Substitutions in a minibinder against a CD59 glycoprotein-like protein

The target is a CD59 glycoprotein-like protein from Euteleosteomorpha.

Target sequence: MERCQYSDRYRTMKFLVLSLALALVFTTGSSLNCHRCVSRHAGQSCDLIMESCKPGKDACAAAKFTRAPFGQYQKCMAMSDCEMLKRNSYIEMKCCDGDMCNTF

Starting binder sequence: EDEMVRDFKLFYKVIYRQLSKKKQKIGEKLYKRSLRILRAYLEAAEEAEEEGDEEQRRYYRRKAMRAMIVFMLRMTQLMQ

Predicted complex (target, then binder):
Amino acid sequence: MERCQYSDRYRTMKFLVLSLALALVFTTGSSLNCHRCVSRHAGQSCDLIMESCKPGKDACAAAKFTRAPFGQYQKCMAMSDCEMLKRNSYIEMKCCDGDMCNTF
Amino acid sequence: EDEMVRDFKLFYKVIYRQLSKKKQKIGEKLYKRSLRILRAYLEAAEEAEEEGDEEQRRYYRRKAMRAMIVFMLRMTQLMQ
Repeated sequence: MERCQYSDRYRTMKFLVLSLALALVFTTGSSLNCHRCVSRHAGQSCDLIMESCKPGKDACAAAKFTRAPFGQYQKCMAMSDCEMLKRNSYIEMKCCDGDMCNTF
Repeated sequence: EDEMVRDFKLFYKVIYRQLSKKKQKIGEKLYKRSLRILRAYLEAAEEAEEEGDEEQRRYYRRKAMRAMIVFMLRMTQLMQ
């Protein structure tokens, strides 16, 4: 590419910087948010709060233990970990990747 | 290997790697103790089956299932 004149290159750099800044804004979008709740016992309610998922946690999980004494949890989790837990015969597991999607 | 032991170990493996190093040591101790309890109940259930005592077999399998779920609950509390 032929070299631009000084003033044209300066203006081109401004547009490139603005375009890069805009791209960074679009790429810095919020992390996935999930419901967070862990109960210790069947029938024990917990207050749902929002958890902002750390890097590597790309899914929301909702899990119920299917045998006594029962229990449940909702939290951020890696999708691969969540899918592995679906294979457990004693857990009803929901794995999803939408904001706050881990409802029962 | 019994299905319960397989599911117990899978749950531990998945949760263990989500724990901090400090909590991993706590989780490892909990795992070893709980696995011993689980196996003892399953062995008792197998002995009852060999003797034809279906009532005791079901009793010990219920105890095993409860011990497994208690372990899973304790591990999920450790994730907090």

All structures are predicted rather than measured, and each change in binding reflects how a model rates that mutant's interface.

Problem: With the starting binder as the reference, or best design so far, what do D7Y, Q18Y and M65W do?

Solution: The mutant is predicted to bind far worse. In the reference, Asp7 hydrogen-bonds to target Ser89, Gln18 hydrogen-bonds to target Lys75, and Met65 lies against target Arg67 and Tyr90. The bulky rings may not fit, but the mutant has no reliable pose to show this.

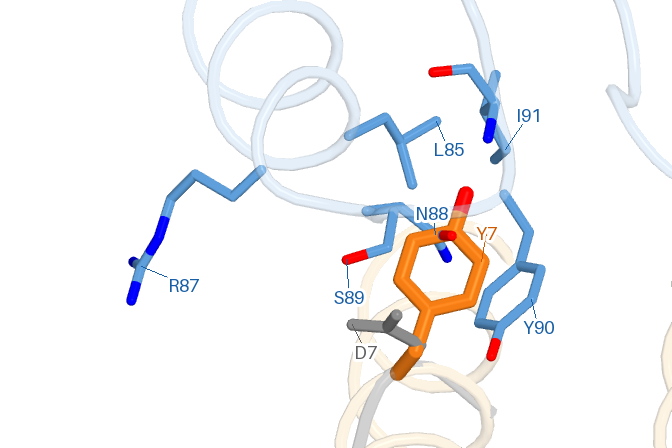
D7Y overlaid on the reference pose near target Asn88, Ser89 and Tyr90, with the old side chain gray, the new one orange and target residues blue. In every panel, a dashed line is a polar contact in that particular model; the text counts only contacts that most of the models share.

Problem: How does the binder fare with D7N and Q18R in helix 1 and L73A in helix 3?

Solution: The calculation strongly disfavors it, and its placement is uncertain. Arg18 could repel target Lys75, while alanine shortens a side chain that touched target Phe65 and Gly71. The effect of Asn7 cannot be separated from these.

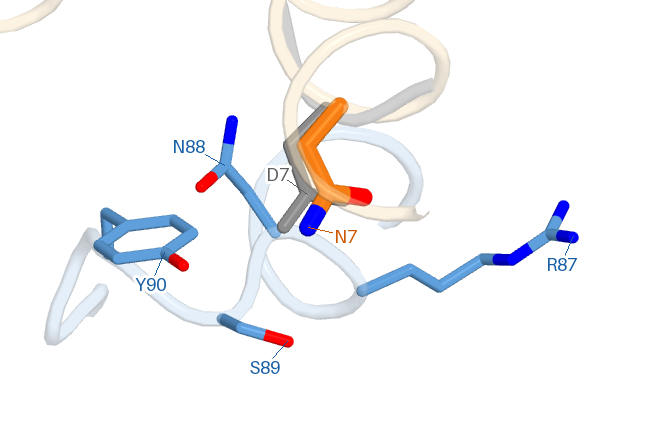
D7N overlaid on the reference pose beside target Asn88 and Ser89.

Problem: What follows from combining F11D, V14M and Q80M?

Solution: This mutant underperforms badly in silico, with no dependable pose. Phe11 sat against target Phe65, Leu85 and Ile91, a greasy patch that probably suits a charge poorly. Met14 also needs more room near target Met84, and Met80 gives up the amide group of a glutamine bonded to target Arg36.

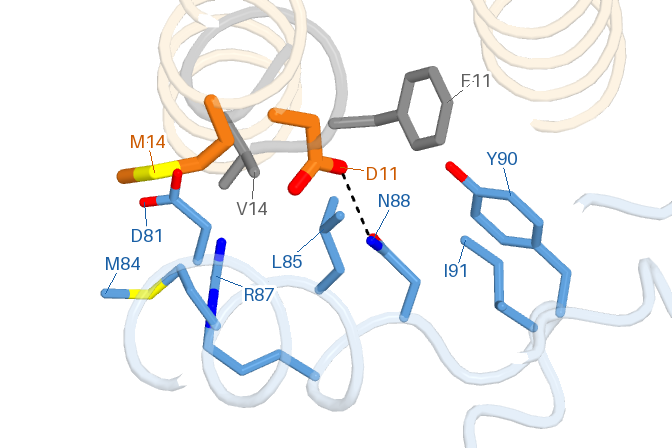
F11D and V14M near target Met84, Leu85 and Ile91.

Problem: What happens when helix 3 takes V70A and L73M?

Solution: The pair is expected to hurt greatly. Binder Val70 touched target Pro69, and Leu73 met target Phe65 and Gly71. Both positions stay nonpolar, and without a trustworthy pose the contacts do not explain so large a drop.

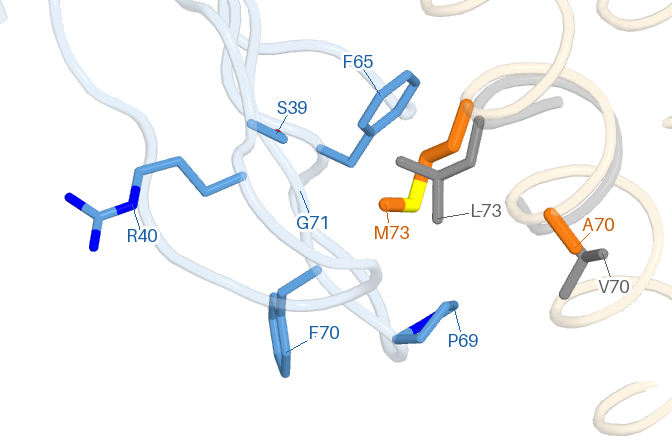
V70A and L73M near target Phe65, Pro69 and Gly71.

Problem: How do M65F and I69V compare with the reference?

Solution: They are far inferior by the score, and the binder's position is unresolved. Binder Met65 and Ile69 together covered target Phe65, Arg67, Pro69 and Tyr90. A rigid ring and a shorter branched side chain may follow that surface less closely.

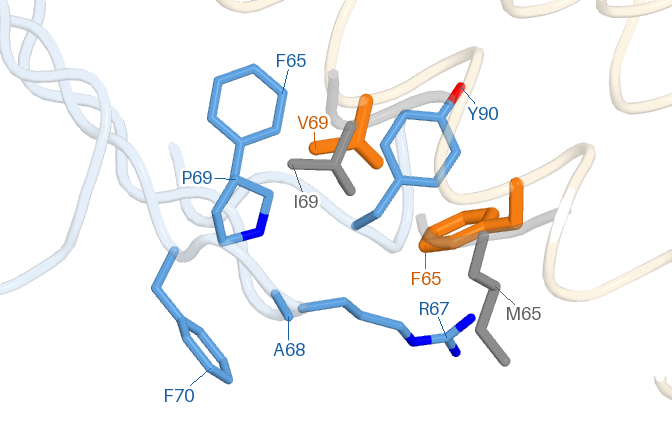
M65F and I69V near target Phe65, Arg67 and Tyr90.

Problem: What is the effect of F11M with L73K?

Solution: Much worse binding is predicted, with no convincing pose. Both original residues touched target Phe65. Losing the aromatic ring at binder position 11 may loosen that packing, and Lys73 brings a positive charge toward an arginine-rich face.

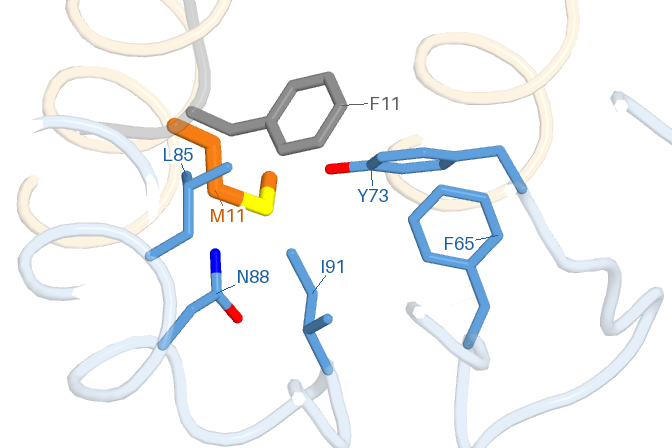
F11M overlaid on the reference pose near target Phe65, Leu85 and Ile91.

Problem: What do D7M and Q18H do to helix 1?

Solution: They are heavily disfavored by the calculation. Methionine cannot reproduce Asp7's hydrogen bonds to target Ser89, and histidine may not reach target Lys75 as Gln18 did. No reliable pose emerges to check either idea.

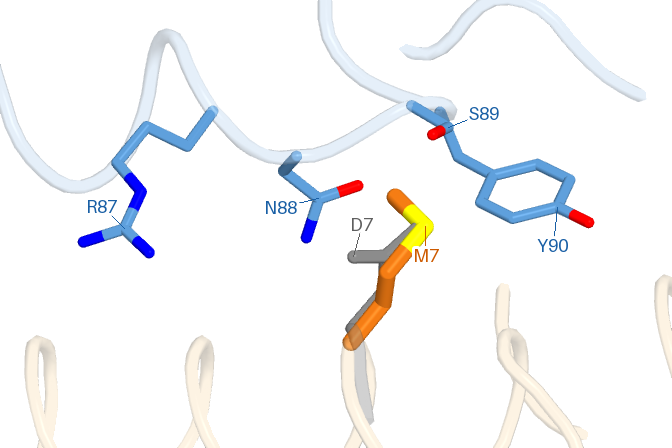
D7M overlaid on the reference pose beside target Asn88 and Ser89.

Problem: Near the binder's C-terminus, what comes of T76Y and Q80G?

Solution: The mutant underperforms in silico, and its docking is uncertain. Thr76 rested against target Tyr73, where a large ring may be crowded. Glycine removes the side chain of Gln80, a residue that hydrogen-bonded to target Arg36.

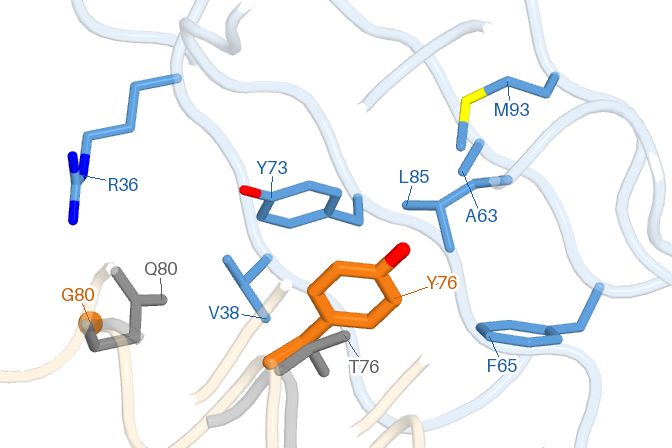
T76Y and Q80G near target Arg36, Val38 and Tyr73.

Problem: How does helix 3 respond to R66A and M72I?

Solution: A large loss of binding is predicted, with no settled pose. Alanine probably falls short of target Pro69, which Arg66 touched. Isoleucine branches near the backbone and may fit against target Phe65 less easily than flexible Met72.

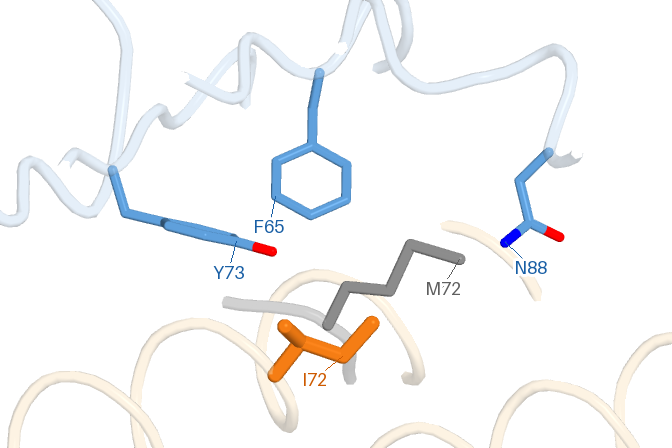
M72I near target Phe65 and Tyr73.

Problem: What if D7Y is paired with L73W?

Solution: The mutant is markedly inferior by the score, so the starting binder remains the reference. Large rings replace Asp7 at the target's Asn88–Ser89 loop and Leu73 beside target Phe65 and Gly71. Crowding is plausible, though the model cannot place the binder with confidence.

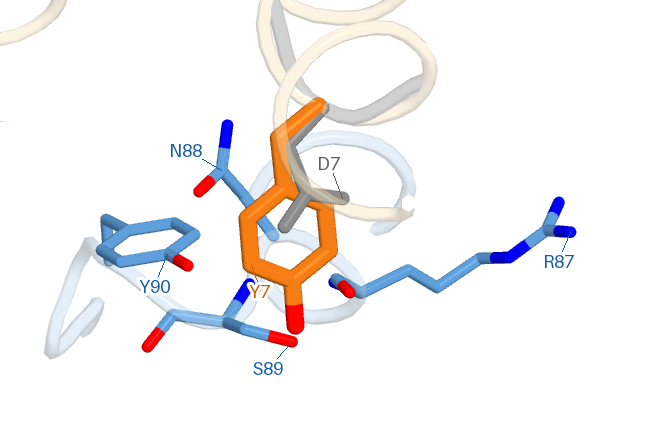
D7Y overlaid on the reference pose near target Asn88, Ser89 and Tyr90.

Problem: What do I69M and L73Q do in helix 3?

Solution: The mutant outperforms in silico and becomes the reference. Met69 keeps isoleucine's contacts with target Phe65 and Arg67, and trades target Pro69 for Tyr90. Gln73 leaves target Phe65 and Gly71, touches Ala42 and Pro69, and hydrogen-bonds to the backbone of Pro69 and Phe70, which leucine's side chain cannot do. Binder Gln77 also reaches target Ala42, while Met4 loses target Tyr90. A long polar side chain seems to suit these loops, though either substitution could drive the gain.

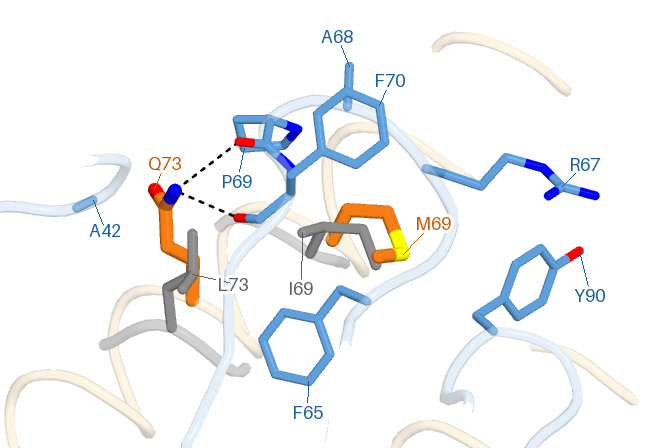
I69M and L73Q near target Ala42, Phe65, Arg67, Pro69, Phe70 and Tyr90.

Problem: On this reference, how do D7H and F11M perform?

Solution: They are expected to hurt severely, and no clear pose is found. Here Asp7 rests on target Asn88, and Phe11 on target Phe65 and Ile91. Histidine may be too bulky for the loop, and methionine again lacks the flat ring.

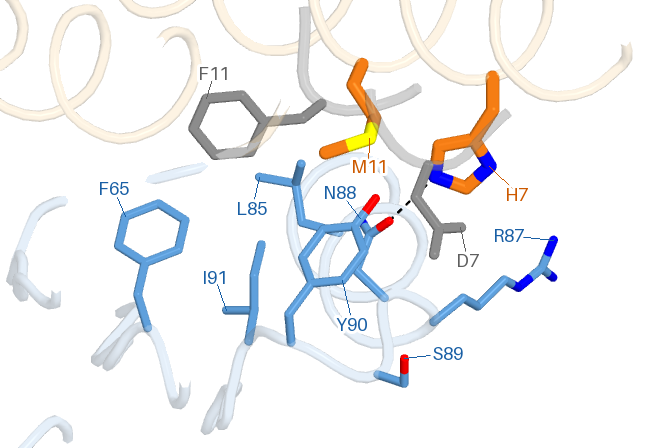
D7H and F11M near target Phe65, Asn88 and Ile91.

Problem: What results from M69L and Q73S?

Solution: The calculation disfavors this mutant by a wide margin. Leu69 retains target Arg67 and Tyr90 but loses Phe65. Ser73 only grazes target Phe65 and Pro69, and the backbone hydrogen bonds disappear. Binder Val70 and Gln77 also lose target Pro69 and Ala42, respectively. Both replacements are shorter, which suggests that reach matters.

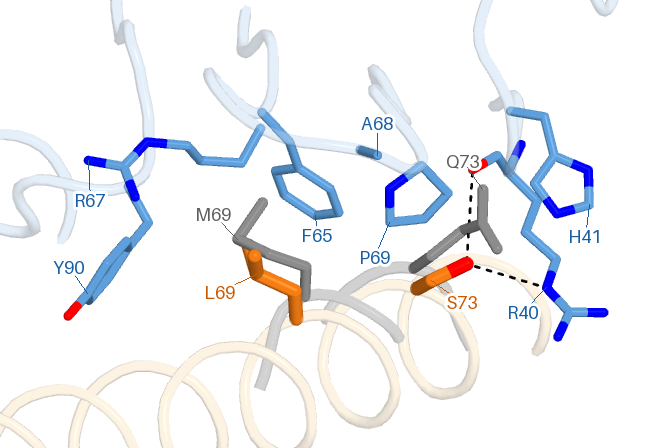
M69L and Q73S near target Phe65, Arg67, Pro69 and Tyr90.

Problem: How does the binder fare with Q18S and M69I?

Solution: It is predicted to bind much worse and has no reliable pose. Serine may be too short for Gln18's bond to target Lys75. Isoleucine at position 69 did not touch target Tyr90 in the starting binder, so that contact may be lost too.

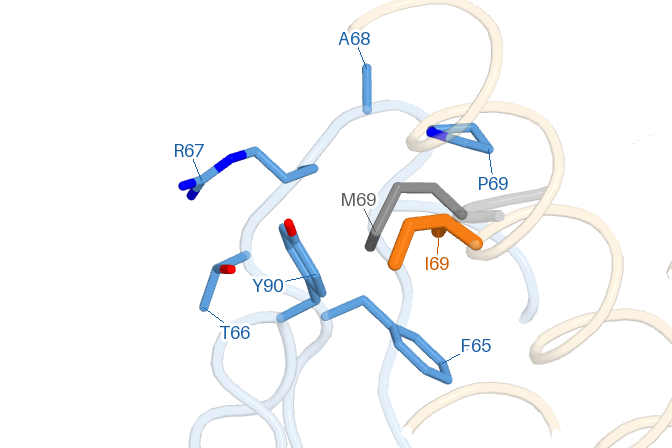
M69I near target Phe65, Arg67 and Tyr90.

Problem: What do D7N and L10Q do in helix 1?

Solution: This mutant is superior by the score and takes over as the reference. Asn7 keeps aspartate's contact with target Asn88, adds a backbone hydrogen bond to it, and touches target Tyr90. Gln10 lies on target Met84 as leucine did, but also bonds to its backbone. Elsewhere, Glu3 bonds to target Tyr90 and the Met79 backbone to target Arg36, while Gln73 loses target Ala42. Neutral amides appear to suit this edge of the site. Asn7 also appeared in a poorly rated mutant, so its value may depend on the accompanying residues.

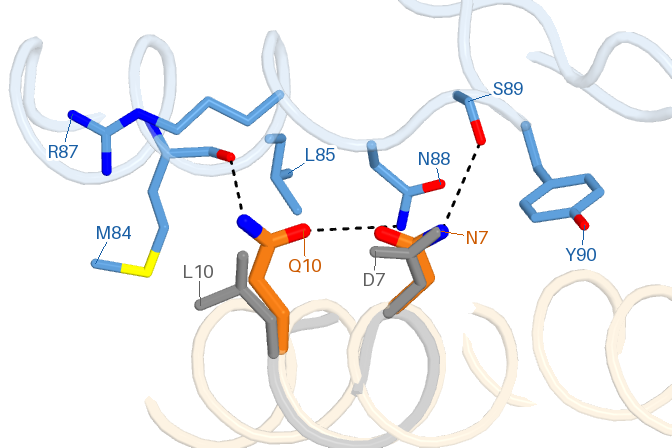
D7N and L10Q near target Met84, Asn88 and Tyr90.

Problem: What follows from Q10P, F11L and R66K?

Solution: The mutant underperforms sharply in silico, with its placement in doubt. Proline tends to break helices and cannot make Gln10's bond to target Met84. Leu11 offers target Phe65 and Ile91 less surface than phenylalanine, while Lys66 is a milder change beside target Pro69.

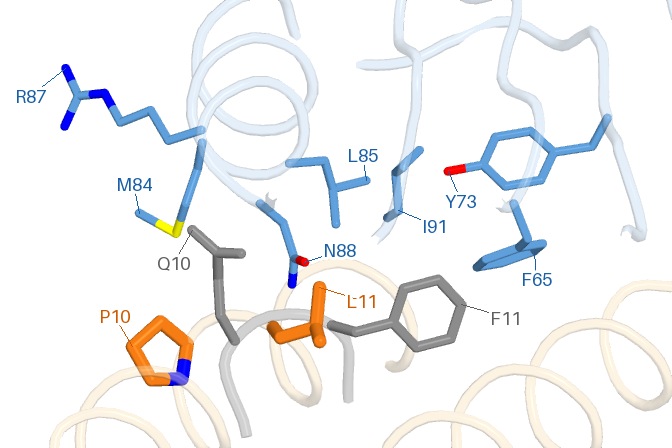
Q10P and F11L near target Phe65, Met84 and Ile91.

Problem: What is the effect of V14I with M69I?

Solution: The calculation strongly disfavors the pair and gives no dependable pose. Val14 sits against target Asp81 and Leu85, perhaps with little room to spare. Isoleucine again replaces the longer Met69, which spans target Phe65, Arg67 and Tyr90.

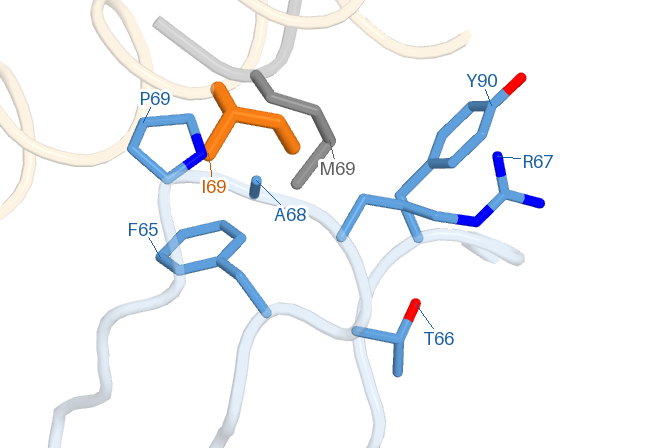
M69I beside target Phe65, Arg67 and Tyr90.

Problem: How do K13R, F71A and Q77A compare with the reference?

Solution: They are expected to help, and the mutant becomes the reference. Binder positions 13 and 71 have no lasting target contact before or after, and Ala77 touches target Arg40 as glutamine did. Elsewhere, Asn7 gains a hydrogen bond to the target Ser89 backbone, and Gln18 gains one to target Asp81. Gln73 regains target Ala42 but loses its packing on Pro69 and its bond to Phe70, and Val70 also leaves target Pro69. The substituted residues' own contacts do not explain the gain, which may reflect a shift in how the helices sit.

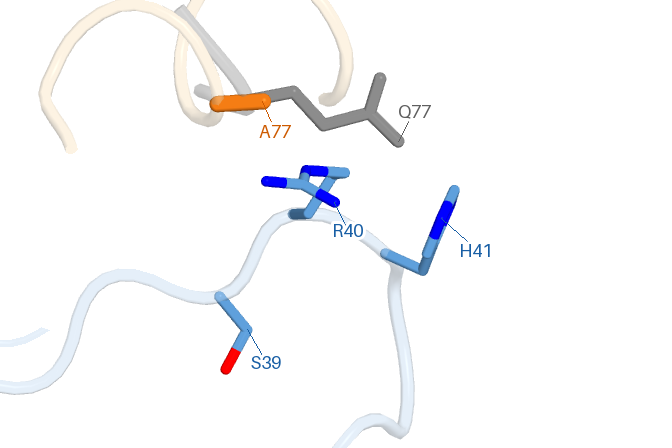
Q77A near target Ser39, Arg40 and His41.

The best design overall carries D7N, L10Q, K13R, I69M, F71A, L73Q and Q77A. It has a confidently modelled interface and is predicted to bind far better than the starting binder.

Final binder sequence: EDEMVRNFKQFYRVIYRQLSKKKQKIGEKLYKRSLRILRAYLEAAEEAEEEGDEEQRRYYRRKAMRAMMVAMQRMTALMQ

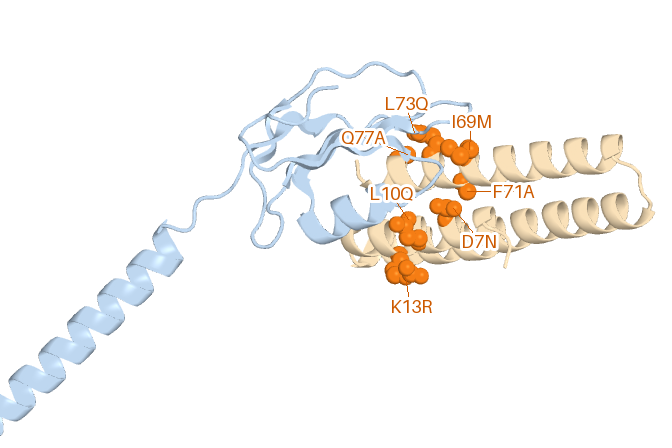
The whole final complex, with the target pale blue, the binder pale orange and side chains that differ from the start as orange spheres.

Against this target, the predictions favor a nonpolar center supplied by helices 1 and 3. Binder Phe11 and Met72 cover target Phe65 and Ile91, while compact Val14 meets target Met84 and Leu85. Flexible methionines at binder positions 65, 68 and 69 gather on target Tyr90, with Met69 also reaching Phe65 and Arg67. Small Thr76 rests on target Tyr73.

Around that center, they favor polar side chains that can reach the target's backbone. Binder Asn7 bonds to target Ser89, Gln10 to Met84, Gln80 to Val38, and Gln73, in the final model, to Ser39 and Arg40. Binder Arg17 forms a salt bridge with target Asp81, and Gln18 bonds to target Lys57, Lys75 and Asp81.

The predictions argue against replacing binder Phe11 or Gln18, putting large rings at positions 7, 65, 73 or 76, shortening Met69 or Gln73, and placing proline in helix 1. Every mutant combines substitutions, so these preferences are inferred from groups of changes and are not established for any single position.